# Substitutions in a minibinder directed at a GntR C-terminal domain-containing protein

The starting design is a 79-residue minibinder that rests two helices against a largely helical target, a GntR C-terminal domain-containing protein from Phyllobacteriaceae. Nothing here is tested at the bench: all structures and effects on binding come from computation.

Target sequence: MSMTRIMQAVAASQGSSDLFVLLRRLMDAGPTDTLLVRQIIEPQAAAAAVSNGNGADIEAIRAAHEKALNAATLHDFEHWDAVLHRSIFAATRNELLINLQDVLAAIREKPSWLRIKNKVITRAVQQKYTREHGAIVEAIAARNAQAAHDAMKLHLQSVTLDMFPQ

Starting design: DDDDDDDEDNFVFLSFLLRMLRRAASKRNLPLAQAAADSMEQAYEEIKKNGGSSPEALKAYESLIEEAEEILEELEKEQ

Co-folded model of the target and the binder:
């Protein structure tokens, strides 16, 4: 191996190591910090989805919501809830927002999150969240950016109170 | 128990890296796809070094690694 190839391999290894460290640190985020970030960015992402999403994007959002409505188990509900949020962020057509959502989604898949969700998300809470999701989806379908923002904000406030009651 | 949580945490992290790799490949971004795959290899080597993973978990991790290798191979053909 020539010295040039060795130097190129070292540079590639350094870039991968920096990415690994960053992702490890992001994945260590706790539930409280994660919900705060969601409250900051997700209402704005819902509004951006109105502005930037096309008809196919809206149909993907509706489909995910309908699947969550019809979920037979909490596990299936959680799956389609994640797809719904991912579909809303996809509709923003903003790659940075989409990447941030992928990080938030991965953090929420951790066992520590699952344990909190299993204690909190009763059938009654699941039904409440599907109604709150309905308001978000209808606002996006109606192309009402302010209503989409406000509905997502209210939903995340509801989630925060359920997960961390005062 | 705690061992099952560690296995699930590892699977979540590797799965996240694989999703990053898939998206980089869909945009034909070979440098980013390679960086994601390298991160998966680093994570898997750390998992093996630490020990304590069930045989089922190790098999699941290896399946994710194999998918990553397949995606990179196809992307390199397209370059």
């Amino acid at each position: 191996m020539s010295m040039t190839r060795i130097m190129q391999a070292v540079a590639a290894s350094q870039g991968s190591s920096d990415l690994f460290v960053l992702l490890r640190r992001l994945m260590d985020a706790g539930p409280t910090d994660t919900l705060l970030v969601r409250q900051i960015i997700e209402p704005q992402a819902a509004a951006a989805a109105v502005s930037n999403g096309n008809g196919a994007d809206i149909e993907a959002i509706r489909a995910a919501h309908e699947k969550a409505l019809n979920a037979a188990t909490l596990h299936d509900f959680e799956h389609w809830d994640a797809v719904l949020h991912r579909s809303i962020f996809a509709a923003t057509r903003n790659e940075l927002l989409i990447n941030l959502q992928d990080v938030l989604a991965a953090i929420r898949e951790k066992p520590s999150w699952l344990r909190i969700k299993n204690k909190v998300i009763t059938r009654a809470v699941q039904q409440k969240y599907t109604r709150e999701h309905g308001a978000i989806v209808e606002a996006i379908a109606a192309r009402n950016a302010q209503a989409a923002h406000d509905a997502m904000k209210l939903h995340l406030q509801s989630v925060t109170l359920d997960m961390f009651p005062q | 128990d705690d061992d099952d949580d560690d296995d699930e945490d590892n699977f979540v992290f590797l799965s996240f890296l694989l999703r990053m790799l898939r998206r980089a490949a869909s945009k034909r971004n070979l440098p980013l796809a390679q960086a994601a795959a390298d991160s998966m290899e680093q994570a898997y080597e750390e998992i093996k070094k630490n020990g304590g993973s069930s045989p089922e978990a190790l098999k699941a991790y290896e399946s994710l690694i194999e998918e990553a290798e397949e995606i990179l191979e196809e992307l390199e053909k397209e370059q």

On binder helix 1, Phe13 lies against target Phe20, Leu23, Arg24 and Met27, and Phe16 against target Leu23, Asp102, Val103 and Ala106. Binder Asp5, Glu8 and Asp9 gather around target Pro111, while binder Arg19, Arg23 and Lys27 form salt bridges with target Glu109, Asp102 and Glu95, respectively. Helix 2 runs past target Ser16 and Phe20, and its Glu46 pairs with target Arg24.

Each mutant is compared with the parent sequence, the best design up to that point. Substitutions are always in the binder, and target residues are labelled as such.

## Tyr13 and Met46

With tyrosine in place of Phe13 and methionine in place of Glu46, the predicted effect is negative, and the parent is kept. The mutant cannot be placed reliably on the target. Tyrosine adds a hydroxyl to a ring with mostly nonpolar surroundings, and methionine cannot keep the salt bridge to target Arg24; either could contribute.

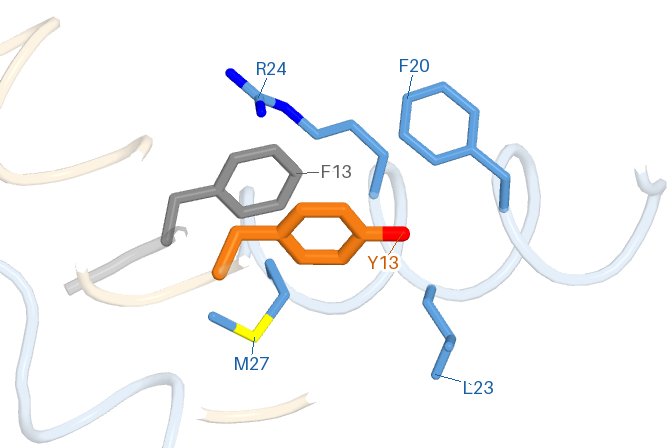
Tyrosine in place of Phe13 near target Phe20, Leu23, Arg24 and Met27, with the old side chain gray, the new one orange and target residues blue. Throughout, dashed lines are the polar contacts of just the one model drawn; some don't hold up in repeat predictions, and the text doesn't count them.

## Val17 and Arg42

Valine in place of Leu17 and arginine in place of Gln42 make the modelled interaction stronger. Val17 settles against target Leu23, which leucine only grazed. Arg42 keeps the contact with target Phe20 and adds a hydrogen bond to target Ser17, as suits a long side chain with a polar tip. Binder Phe16 also reaches target Met27. This mutant becomes the parent sequence.

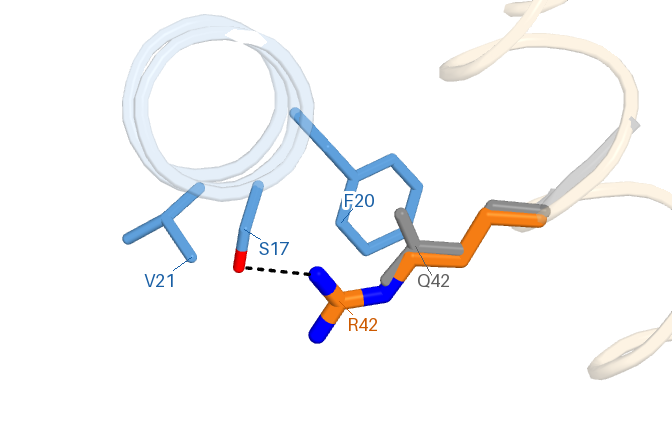
Arginine in place of Gln42, with target Ser17, Phe20 and Val21.

## Ile12, Asn27, Gln42 and Lys52

This mutant has isoleucine in place of Val12, asparagine in place of Lys27, glutamine in place of Arg42 and lysine in place of Gly52. The modelled interaction gets weaker, so the parent stands. Ile12 gains contact with target Ala106, but Asn27 loses the salt bridge to target Glu95 and Gln42 the hydrogen bond to target Ser17. Those losses may outweigh the gain. Loop position 52 stays clear of the target.

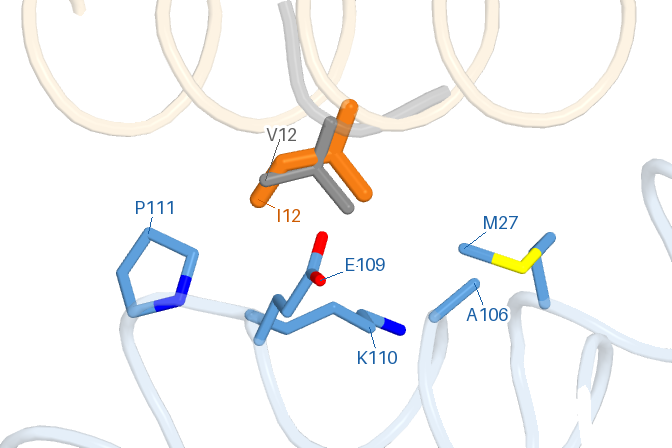
Isoleucine in place of Val12, with target Ala106, Glu109 and Lys110.

## Leu20 and Tyr41

The predicted effect of leucine in place of Met20 and tyrosine in place of Glu41 is positive, and both are carried forward. Leu20 holds target Leu23 but gives up target Leu19. Tyr41 brings a ring against target Met7, where glutamate had no lasting contact. The binder shifts, and its Asp38 meets target Val10, so the benefit may come from the overall fit.

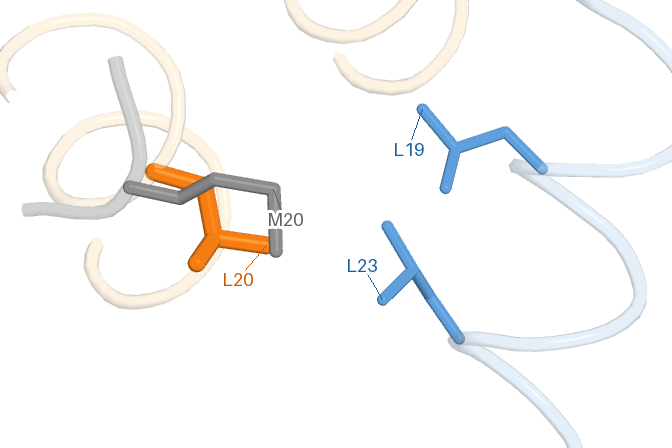
Leucine in place of Met20, with target Leu19 and Leu23.

## Tyr13 and Pro35

Tyrosine in place of Phe13, together with proline in place of Ala35, has a large negative predicted effect and is not retained. No dependable binding arrangement emerges. Besides the extra hydroxyl at position 13, proline removes a backbone hydrogen-bond donor and could distort helix 2 where alanine touched target Ser16.

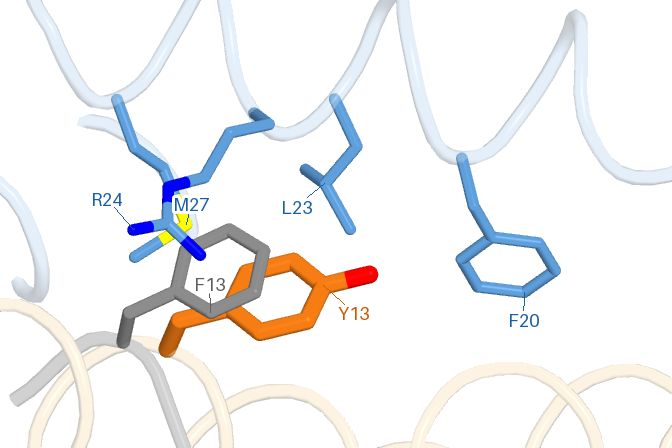
Tyrosine in place of Phe13, with target Phe20, Leu23, Arg24 and Met27.

## Tyr9 and Lys32

With tyrosine in place of Asp9 and lysine in place of Leu32, the modelled interaction gets much weaker, and the parent stays. Asp9 lay against target Pro111, and Leu32 only brushed target Leu19. Added bulk at the first site or charge at the second may be responsible, but the mutant's position is too uncertain to tell.

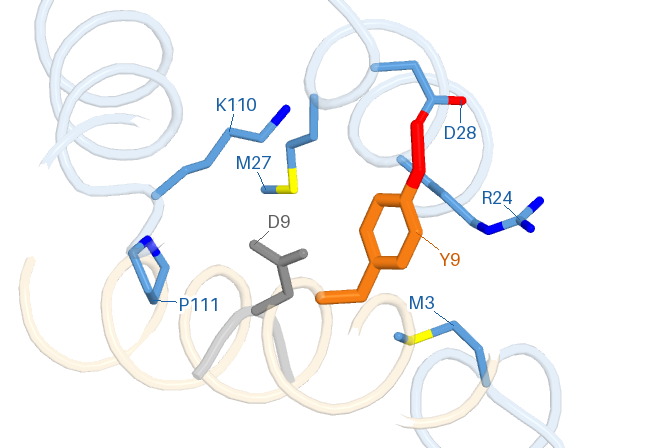
Tyrosine in place of Asp9, with target Met27, Lys110 and Pro111.

## Arg12, Gln36, Asn37 and Arg46

Here arginine is in place of Val12, glutamine in place of Ala36, asparagine in place of Ala37 and arginine in place of Glu46. The predicted effect is strongly negative, leaving the parent unchanged. The complex is poorly defined, but charge repulsion is plausible: Val12 touched target Lys110 as well as Glu109, and Glu46 paired with target Arg24. Both alanines made only marginal contact.

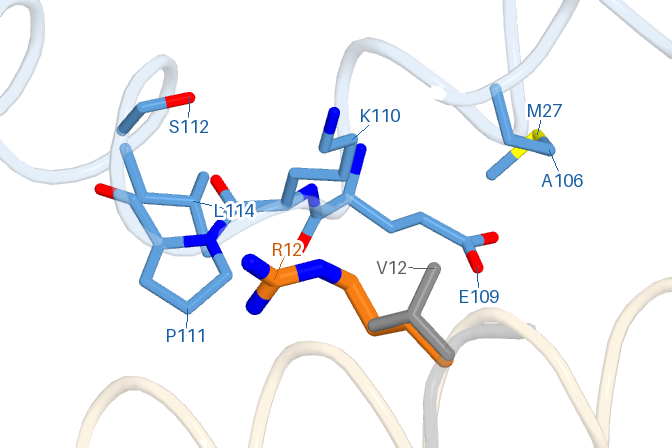
Arginine in place of Val12, laid onto the earlier design's pose, with target Glu109, Lys110 and Pro111.

## Val35 and Val39

Valine in place of both Ala35 and Ser39 weakens the modelled interaction, and the mutant is set aside. Val39 touches target Leu19 and Phe20 but lacks serine's hydrogen bond to the backbone of the latter, and Val35 loses target Ser16. Binder Val17 and Leu20 leave target Leu23, and Arg42 loses its hydrogen bond, suggesting that the pair disturbs how both helices sit.

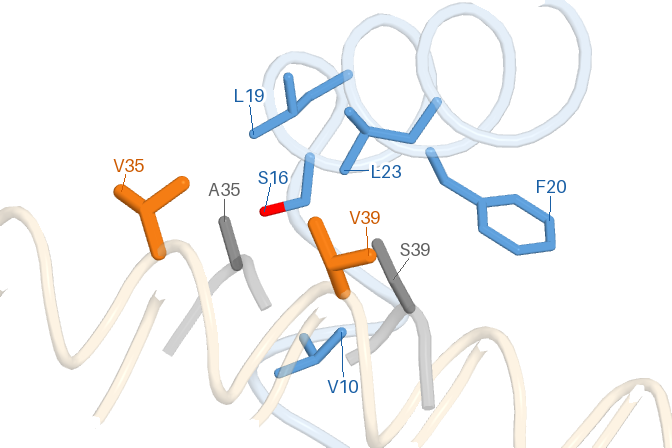
Valine in place of Ser39 and Ala35, with target Ser16, Leu19 and Phe20.

## Gln43 and Met46

For glutamine in place of Ala43 and methionine in place of Glu46, the predicted effect is negative; the parent is retained. Gln43 makes only glancing contact, and Met46 loses both target Phe20 and the salt bridge to target Arg24. New hydrogen bonds appear elsewhere, but apparently do not compensate as helix 1 loses contacts with target Leu23 and Pro111.

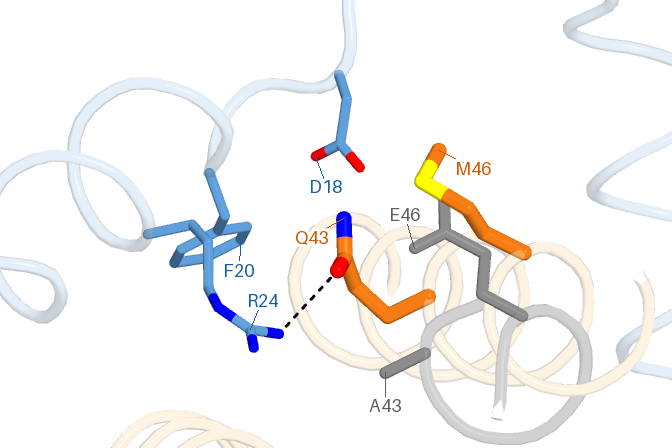
Glutamine in place of Ala43 and methionine in place of Glu46, with target Asp18, Phe20 and Arg24.

## Gly38 and Gln42

The modelled interaction gets stronger with glycine in place of Asp38 and glutamine in place of Arg42, giving a new parent sequence. Glycine gives up aspartate's hydrogen bond to target Ser16 and most of its contact, while Gln42 this time bonds to target Ser17. Binder Ser39 gains a hydrogen bond to the backbone of target Ser16, and binder Ala43 meets target Phe20. Removing a side chain may let helix 2 sit closer.

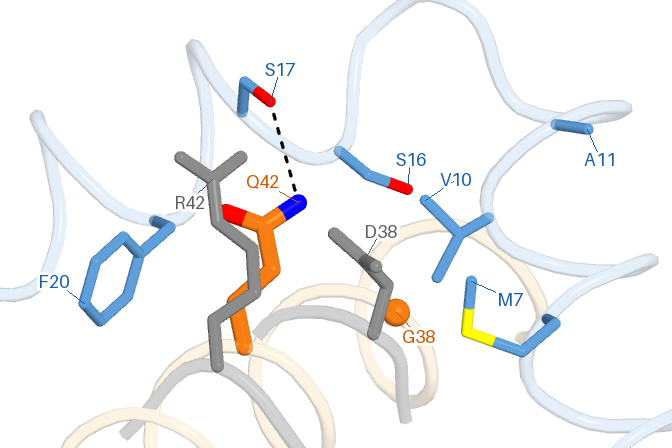
Glutamine in place of Arg42 and glycine in place of Asp38, with target Val10, Ser16, Ser17 and Phe20.

## Ile12 and Asp38

Isoleucine in place of Val12 and aspartate in place of Gly38 leave the modelled interaction far weaker, and neither is kept. Ile12 touches target Glu109 but no longer Lys110. Asp38 presses against target Ser16, while the hydrogen bonds from binder Ser39 to that residue and from Gln42 to target Ser17 disappear. This fits a preference for glycine at position 38, although the two effects are not separated.

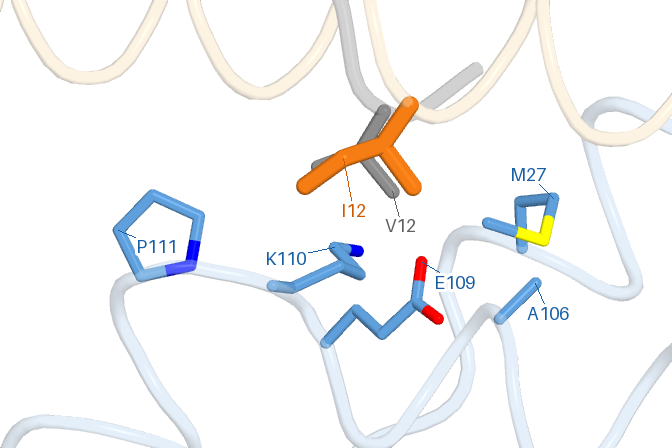
Isoleucine in place of Val12, with target Ala106, Glu109 and Lys110.

## Leu9, Asn13, Leu16 and Ser20

This mutant combines leucine in place of Asp9, asparagine in place of Phe13, leucine in place of Phe16 and serine in place of Leu20. Its predicted effect is strongly negative, and it is dropped. No trustworthy complex is obtained. Positions 13, 16 and 20 all covered target Leu23, and shrinking them together, with polar groups at 13 and 20, probably leaves that surface poorly matched.

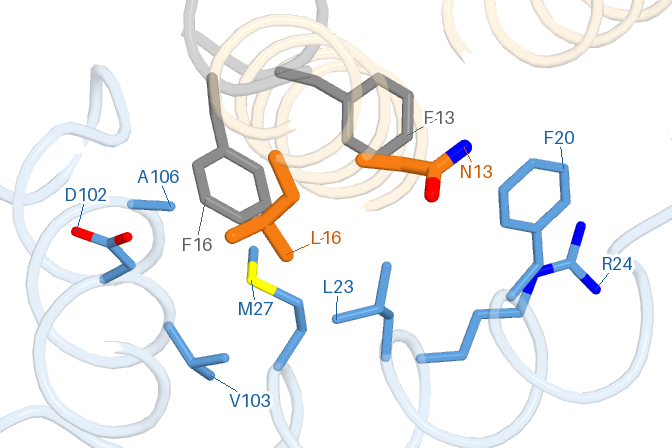
Leucine in place of Phe16 and asparagine in place of Phe13, with target Phe20, Leu23, Met27 and Val103.

## Arg8 and Ile35

Arginine in place of Glu8 and isoleucine in place of Ala35 give a weaker modelled interaction, so the parent continues. Arg8 still touches target Pro111. Ile35 gains contact with target Gly15 and Leu19 and a backbone hydrogen bond to target Ser16, while binder Val17 leaves target Leu23. These mostly favorable changes do not explain the result.

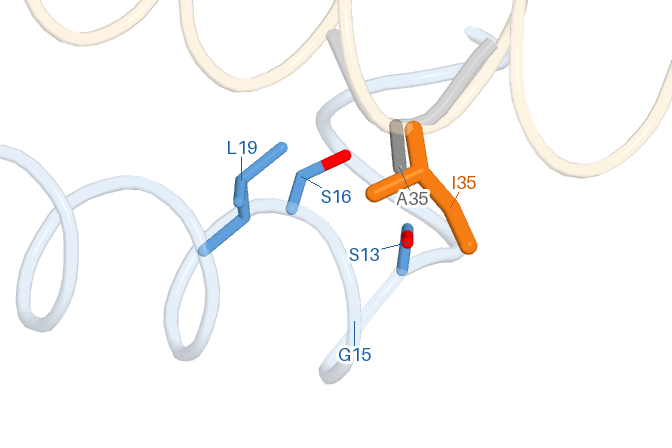
Isoleucine in place of Ala35, with target Gly15, Ser16 and Leu19.

## Met13, Lys19, Ser41 and Asn43

With methionine in place of Phe13, lysine in place of Arg19, serine in place of Tyr41 and asparagine in place of Ala43, the predicted effect is markedly negative. The parent remains. Lys19 preserves the salt bridge to target Glu109, and Ser41 trades target Met7 for Met3. Asn43 still touches target Phe20, but Met13 and binder Glu46 lose it, and binder Ser39 no longer bonds to its backbone. A looser hold on that residue is a likely contributor.

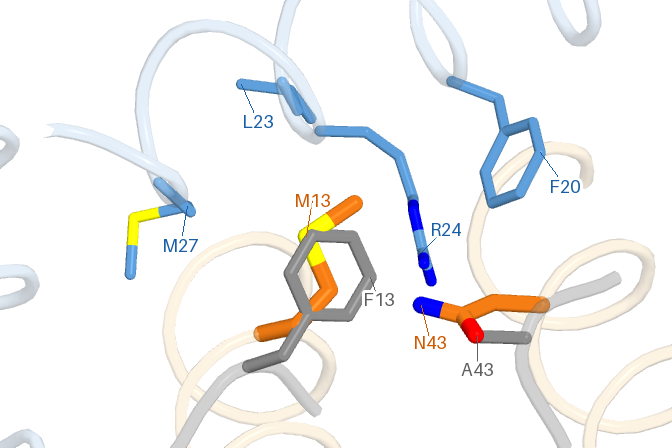
Methionine in place of Phe13 and asparagine in place of Ala43, with target Phe20, Leu23, Arg24 and Met27.

## Arg13, Tyr16, Phe41 and Gln46

Arginine in place of Phe13, tyrosine in place of Phe16, phenylalanine in place of Tyr41 and glutamine in place of Glu46 greatly weaken the modelled interaction. None is carried forward. The mutant finds no well-defined position. Arg13 would put a positive charge beside target Arg24, and Tyr16 a hydroxyl near target Leu23 and Val103, both plausibly more disruptive than the helix 2 substitutions.

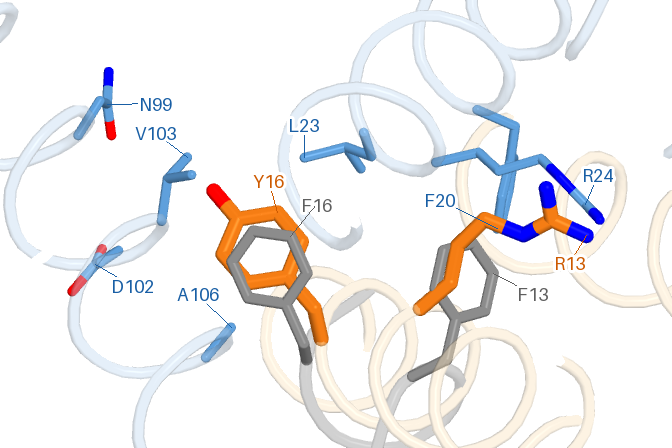
Tyrosine in place of Phe16 and arginine in place of Phe13, with target Leu23, Arg24, Asp102 and Val103.

## Leu16, Ile35, Leu37 and Val39

With leucine in place of Phe16, isoleucine in place of Ala35, leucine in place of Ala37 and valine in place of Ser39, the predicted effect is positive. This becomes the parent sequence. Leu16 gives up target Leu23 but keeps its other neighbors. Ile35 and Val39 cover target Ser16 and Leu19, and Ile35 makes a backbone hydrogen bond to the former. This nonpolar coverage may outweigh the loss of Ser39's hydrogen bonds and of the salt bridge from binder Arg19 to target Glu109. Leu37 stays off the interface. Leu16, Ile35 and Val39 each appeared in an unfavorable mutant, so context seems to matter.

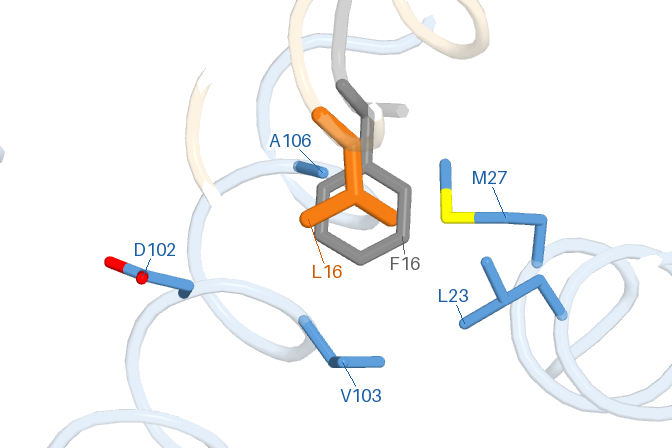
Leucine in place of Phe16, with target Leu23, Met27, Asp102, Val103 and Ala106.

## Asp13, Trp19, Ile20 and Asn41

The substitutions are aspartate in place of Phe13, tryptophan in place of Arg19, isoleucine in place of Leu20 and asparagine in place of Tyr41. The modelled interaction gets much weaker, and the parent is kept. The binder sits differently: Asp13 pairs with target Arg24 but abandons target Phe20, Leu23 and Met27. Trp19 moves onto target Leu23 and Ile20 onto target Val10 and Phe20, while position 41 makes no steady contact before or after. A salt bridge seems a poor exchange for the ring's nonpolar fit.

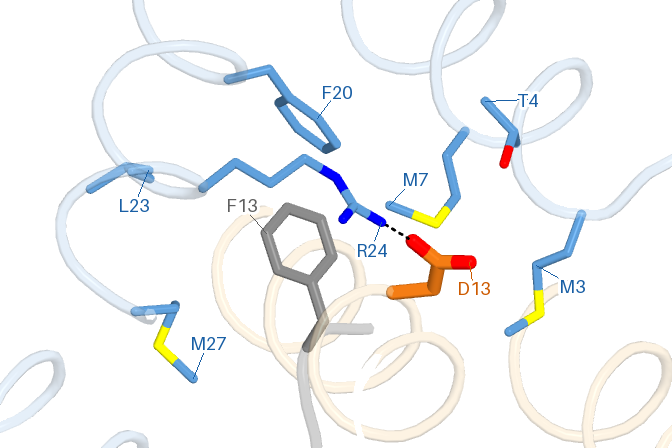
Aspartate in place of Phe13, with target Met3, Met7, Phe20, Leu23 and Arg24.

## Glu9, Ile12, Leu36 and Arg42

Glutamate in place of Asp9, isoleucine in place of Val12, leucine in place of Ala36 and arginine in place of Gln42 have a positive predicted effect and are all retained. Glu9 and Ile12 keep their predecessors' contacts. Leu36 reaches target Leu19, which alanine did not. Arg42 maintains the hydrogen bond to target Ser17 and lies against target Phe20, as binder Ala43 does again. Fuller coverage by helix 2 may explain the gain, even though Leu16 loses target Met27.

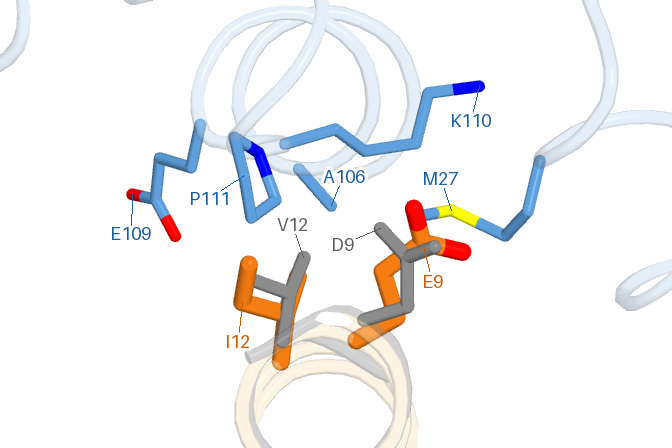
Isoleucine in place of Val12 and glutamate in place of Asp9, with target Ala106, Glu109 and Pro111.

## The resulting design and the target's preferences

This last mutant is the best overall, with a confidently modelled interface and a predicted interaction far stronger than that of the starting design.

Final design: DDDDDDDEENFIFLSLVLRLLRRAASKRNLPLAQILLGVMYRAYEEIKKNGGSSPEALKAYESLIEEAEEILEELEKEQ

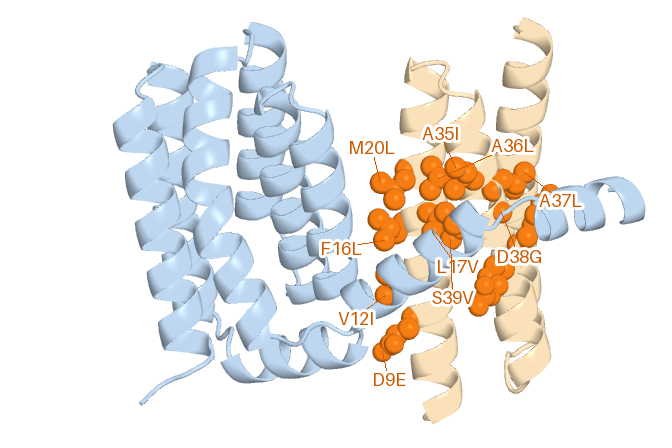
The whole final complex, with the target pale blue, the binder pale orange and side chains that differ from the start as orange spheres.

The predictions favor a nonpolar center on helix 1. Phe13 spans target Phe20, Leu23, Arg24 and Met27, and every mutant replacing it fares worse, although it is never changed alone. Position 16 accepts phenylalanine or leucine against target Val103 and Ala106, with valine or isoleucine at 12 beside it. At the edges, the favored designs keep acidic residues at 5, 8 and 9 near target Pro111 and Arg115, and basic ones at 23 and 27 facing target Asp102 and Glu95.

On helix 2, the predictions favor Ile35, Leu36 and Val39 in combination around target Ser16 and Leu19, with glycine at 38. Position 42 suits a long hydrogen-bond donor, arginine or glutamine, that reaches target Ser17, while Ala43 and Glu46 border target Phe20. They disfavor polar groups in the nonpolar center, positive charge beside target Arg24 and proline within helix 2. Because the substitutions all come in groups, each of these preferences remains an inference.